# Nanobody substitutions against a Butyrivibrio peptidase domain

The surface covered by this nanobody had two parts: a helix bearing hydrophobic side chains flanked by charged ones, and a neighbouring strand with backbone groups available for hydrogen bonding. Both belonged to a peptidase S24/S26A/S26B/S26C domain-containing protein from Butyrivibrio.

Target sequence: MMEQPGNRDEMIHTDAWMPIYLEGLKEGKKVKLTPFGFSMYPILVGGRDSLILNKIDRKLKRGDICLYRRDTGIYVTHSVHHVDKTGIYLLGESQTGIEGPLSMDHMLAYAEGFIRKGKLYSCSNSLYRFFHEIWMILRPVRPVLIKAYRKVMKY

Starting nanobody: DVQLVESGGGLVQPGGSLRLSCAASGFTFSIYRMGWFRQAPGKEREFIGAIRLSSGTTYYAVSEKGRFTISRDNSKNTLYLQMNSLRPEDTAVYYCAAPGWDPNSGIFDADRFFWGQGTLVTVSS

Residues are numbered sequentially along each chain, without an antibody numbering scheme. At the start, the nanobody's framework and binding loops (CDRs) covered the target helix around Trp17, Ile20 and Tyr21, while CDR3 also ran alongside target residues Lys30 to Thr34.

All structures and outcomes here were predicted by computation, so they are plausible but untested by experiment. Each design was compared with the reference, meaning the best design up to that point.

## Gly106 to Asn

Gly106, in CDR3, formed a backbone hydrogen bond with target Lys30. With asparagine there, the design ranked about the same and was set aside. Asn106 kept that bond, added another to the backbone of target Gly28 and touched Lys29. The new contacts may only have repaid the cost of stripping water from the amide.

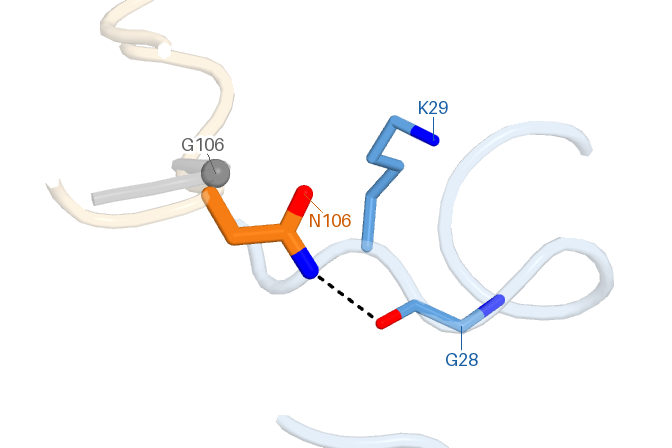
Gly106 to Asn beside target Gly28 and Lys29, with the old residue in gray, the new in orange and the target's residues in blue. In every panel, a dashed line is a polar contact in that particular model; the description keeps to bonds found in a majority of the models.

## Ala110 to Val

Further along CDR3, Ala110 nestled against target Tyr21 and Leu33 and paired its backbone with Lys32. The valine design underperformed in silico. It could not be placed reliably on the target, so its contacts were unknown, but a branched side chain may be too bulky for this spot.

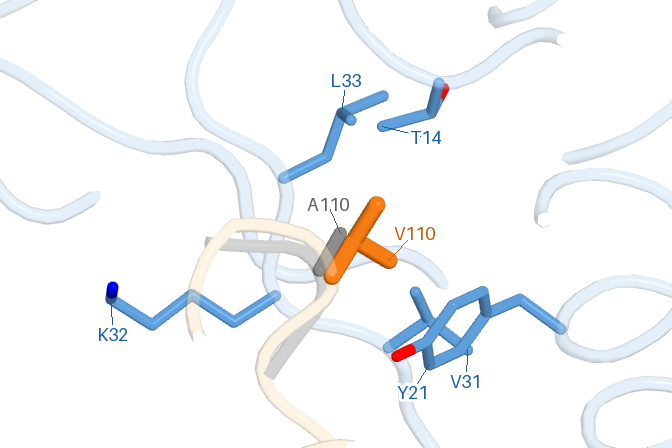
Ala110 to Val, with target Tyr21, Lys32 and Leu33.

## Tyr32 to Gly

Tyr32, in CDR1, hydrogen-bonded to target Glu27 and leaned on Lys29. Substituting glycine left predicted affinity essentially unchanged, and the reference kept its tyrosine. Gly32 made no consistent contact with the target, suggesting that the ring's interactions had contributed little overall.

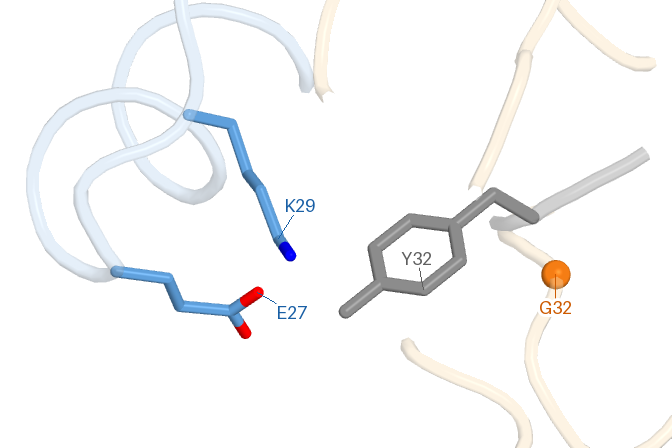
Tyr32 to Gly near target Glu27 and Lys29.

## Gly106 to Gln

Glutamine replaced Gly106, whose only contact was its backbone bond to target Lys30. This design ranked higher and became the reference. Gln106 made the same bond and nothing new, so the contacts did not explain the gain. Simply losing glycine's flexibility seemed an incomplete answer, since asparagine had not helped.

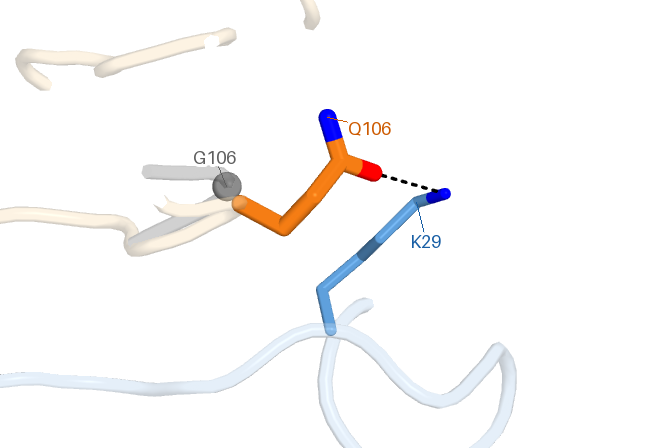
Gly106 to Gln beside target Lys29.

## Phe108 to Arg

In CDR3, Phe108 rested against target Tyr21, Gly24 and Lys29, while its backbone bonded to Lys30 and Lys32. Predicted affinity decreased with arginine. Arg108 kept the backbone bonds and formed a salt bridge with target Glu27, but it lost Tyr21 and the nanobody shifted position. The charge pair was probably poor compensation for a ring lodged between helix and strand.

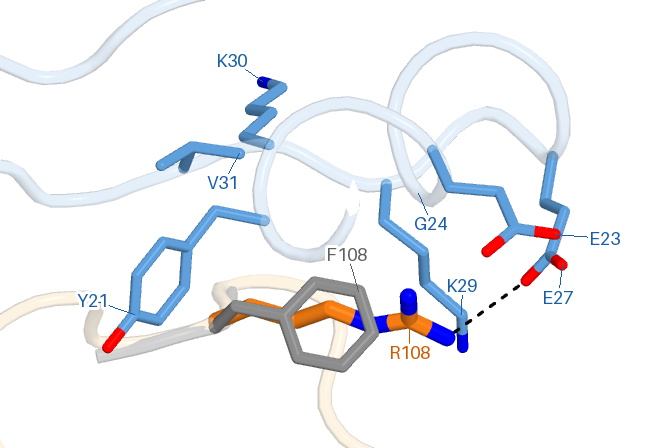
Phe108 to Arg among target Tyr21, Gly24, Glu27 and Lys29.

## Phe108 to Asn

The same ring, spanning target Tyr21, Gly24 and Lys29, was exchanged for asparagine. The design ranked lower than the reference. Asn108 preserved the backbone pairing but otherwise reached only target Tyr21. A small polar side chain likely left much of the ring's space unfilled.

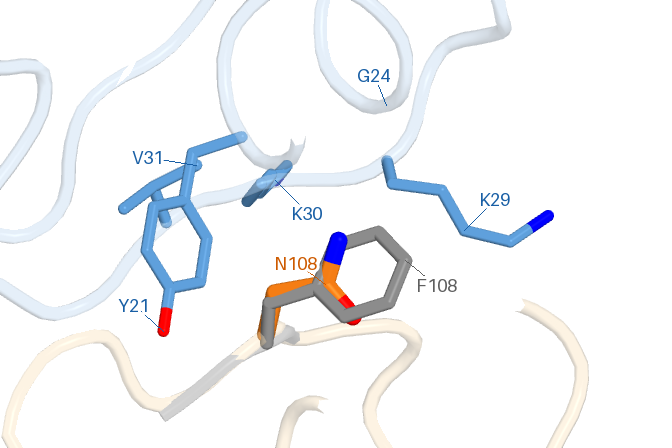
Phe108 to Asn, with target Tyr21, Gly24 and Lys29.

## Asp111 to Leu

Asp111, in CDR3, formed a salt bridge with target Lys32, touched Leu33 and hydrogen-bonded to both the backbone and side chain of Thr34. Leucine caused a large drop in predicted affinity. No dependable binding arrangement emerged. Leucine has roughly aspartate's shape without its charge or hydrogen-bonding groups, making the missing carboxylate the likely cause.

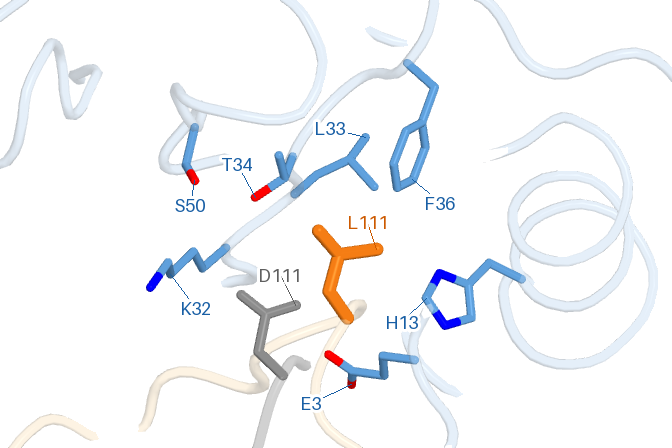
Asp111 to Leu near target Lys32, Leu33 and Thr34.

## Phe108 to Val

Valine took the place of Phe108 and its contacts with target Tyr21, Gly24 and Lys29. In silico, the design underperformed the reference. Val108 retained the backbone bonds and still touched target Tyr21 and Lys29, but it lost Gly24, and the nanobody settled differently. Taken with arginine and asparagine, this suggested that the site needs a broad, flat ring as well as hydrophobicity.

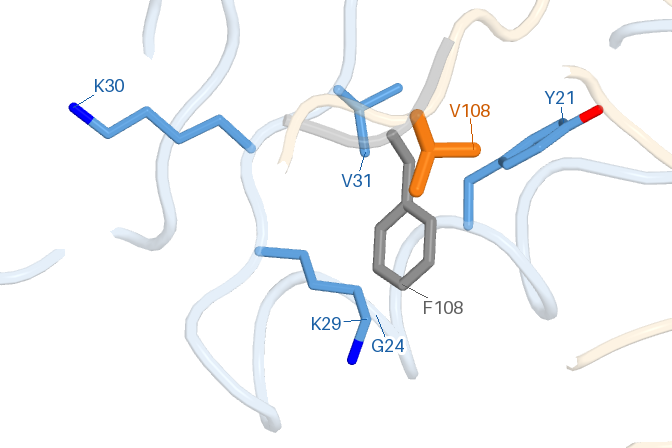
Phe108 to Val beside target Tyr21, Gly24 and Lys29.

## Ile107 to Arg

Ile107, in CDR3, lay along target Lys30, Val31 and Lys32. The arginine design outperformed the reference in silico, so Arg107 was carried forward with Gln106. It stayed against target Lys30 and reached Ile52, another strand residue. No salt bridge appeared, so the benefit may have come from arginine's length, since its hydrocarbon stem can also cover nonpolar surface.

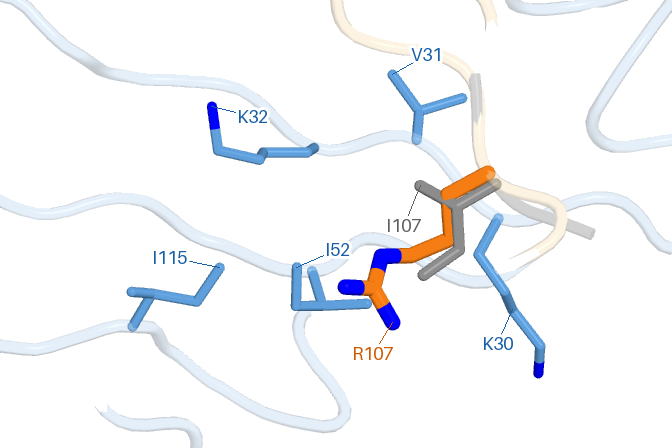
Ile107 to Arg, with target Lys30, Val31, Lys32 and Ile52.

## Tyr59 to Arg

In CDR2, Tyr59 touched Glu23 on the target helix. Arginine made no appreciable difference to the ranking and was not retained. Arg59 kept the contact and added a salt bridge to the same glutamate. Such pairs often yield little on a protein surface, where water already stabilizes both charges, and that may have applied here.

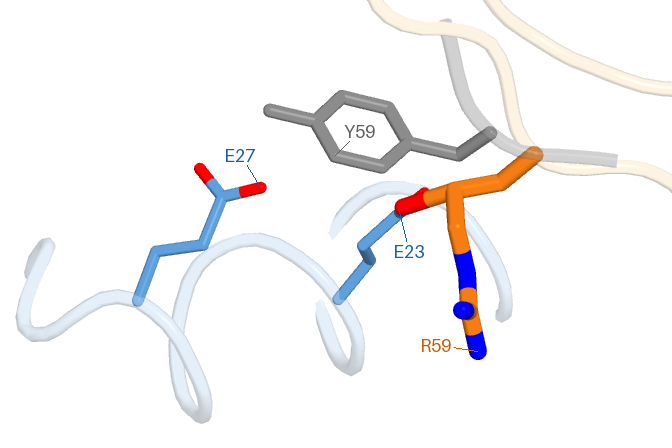
Tyr59 to Arg near target Glu23 and Glu27.

## Ala50 to Tyr

Ala50, also in CDR2, set its methyl group against target Ile20. With tyrosine, the design ranked lower. Tyr50 touched target Pro19 as well as Ile20, but the nanobody moved and its framework residue Phe47 lost contact with Ile20. The larger ring probably crowded an already close fit.

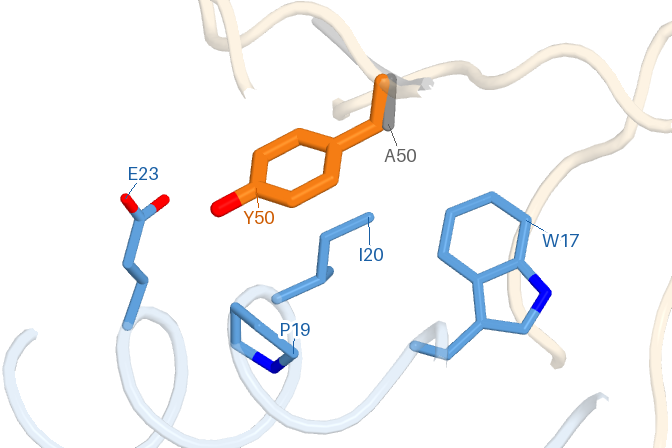
Ala50 to Tyr near target Trp17, Pro19 and Ile20, with the old binder superimposed on the new pose.

## Arg33 to Phe

Arg33, in CDR1, touched target Ile20 and formed a salt bridge with Glu27. On substitution with phenylalanine, predicted affinity increased greatly, and the design became the reference, with Gln106 and Arg107 retained.

Phe33 gave up the salt bridge and lay against target Trp17, Ile20 and Gly24, on successive turns of the helix. Glycine's lack of a side chain leaves room for a ring, and this nonpolar stretch likely suited phenylalanine much better than a charged group. Contacts elsewhere changed too, including a new salt bridge from nanobody Glu44 to target Arg8.

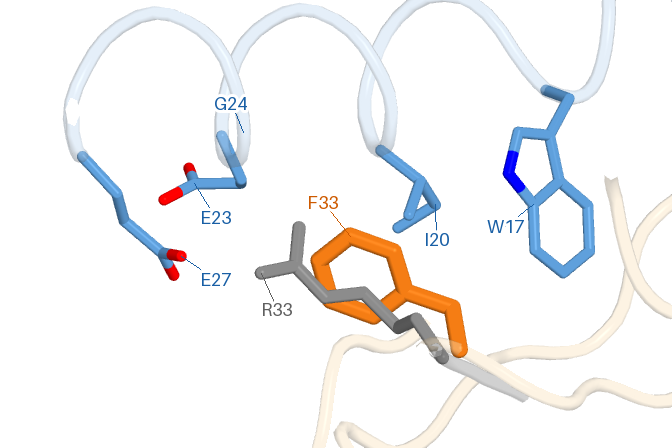
Arg33 to Phe, with target Trp17, Ile20, Gly24 and Glu27.

## Phe113 to Trp

Phe113, in CDR3, contacted target His13 and Trp17. The tryptophan design ranked below the reference. Trp113 touched target Glu10 and His13 but no longer Trp17, and nanobody Ala50 also lost its contact with Trp17. The bigger ring seemed to have traded a hydrophobic partner for a more polar setting.

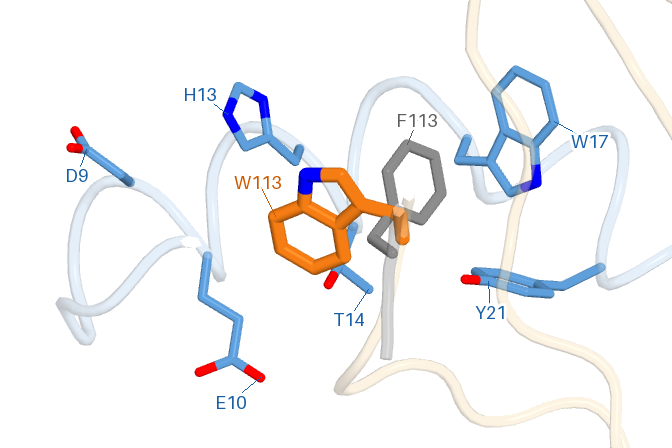
Phe113 to Trp beside target Glu10, His13 and Trp17.

## Phe33 to Tyr

This substitution added a hydroxyl to Phe33, which covered target Trp17, Ile20 and Gly24. Predicted affinity decreased. Tyr33 kept target Ile20 and hydrogen-bonded to Glu27, but lost Trp17 and Gly24. Like arginine, it engaged the glutamate and missed the tryptophan, suggesting that nonpolar coverage mattered more here than a polar bond.

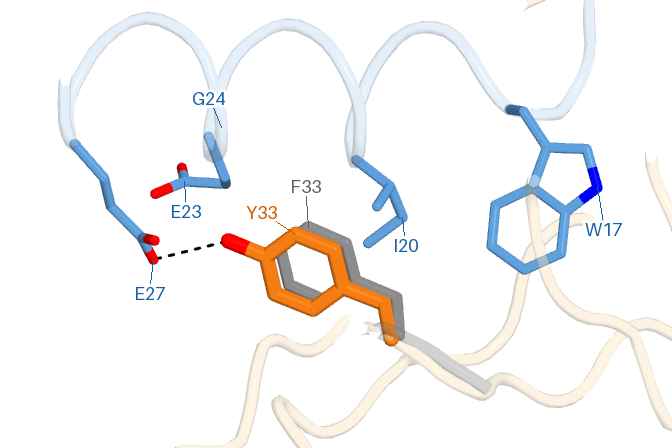
Phe33 to Tyr among target Trp17, Ile20, Gly24 and Glu27.

## Asp111 to Tyr

In the current reference, Asp111 paired with target Lys32 and hydrogen-bonded to Thr34, while sitting near the like charge of Glu10. With tyrosine, the design ranked far lower. Tyr111 merely rested against target Thr34, with neither polar bond. As with leucine, losing the carboxylate appeared costly, outweighing any relief from charge repulsion.

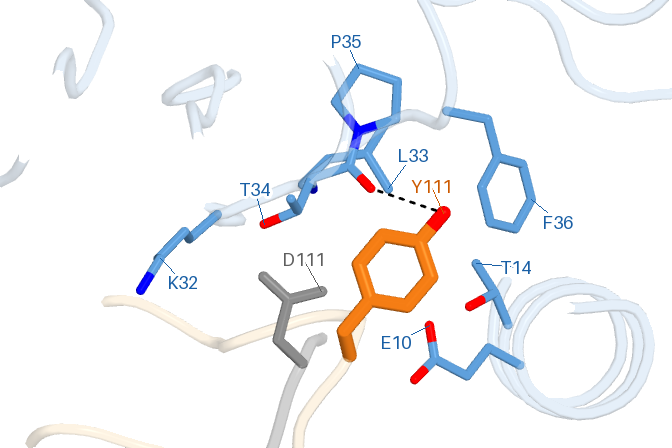
Asp111 to Tyr near target Glu10, Lys32 and Thr34.

## Arg33 to Phe, Gly106 to Gln and Ile107 to Arg together

The best design carried these three substitutions. It ranked far higher than the starting nanobody, and its interface was predicted with confidence.

Final nanobody: DVQLVESGGGLVQPGGSLRLSCAASGFTFSIYFMGWFRQAPGKEREFIGAIRLSSGTTYYAVSEKGRFTISRDNSKNTLYLQMNSLRPEDTAVYYCAAPGWDPNSQRFDADRFFWGQGTLVTVSS

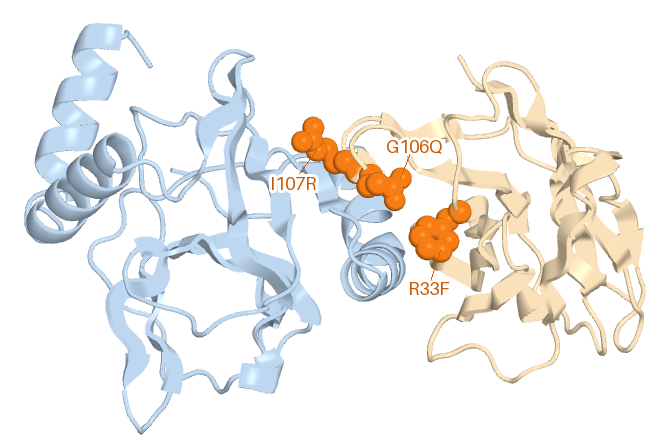
The whole final complex, with the target in pale blue, the nanobody in pale orange and the side chains of Phe33, Gln106 and Arg107 as orange spheres.

## What this target wants from a binder

On the helix, the predictions favored close nonpolar coverage of target Trp17, Ile20, Tyr21 and Gly24. Phenylalanine was the best residue tried at nanobody positions 33 and 108, and alternatives that bonded to target Glu27 ranked lower. Extra bulk was unhelpful at nanobody Ala50, Ala110 and Phe113.

Along the strand, they favored backbone pairing through nanobody positions 106, 108 and 110, with Asp111 engaging target Lys32 and Thr34. The long side chains of glutamine at 106 and arginine at 107 helped, for less certain reasons, while positions 32 and 59 tolerated the substitutions tried.

By these predictions, a binder should avoid replacing the carboxylate at 111 with a hydrophobic or aromatic group, enlarging the two alanines, or trading an aromatic ring's fit on the helix for an extra polar bond.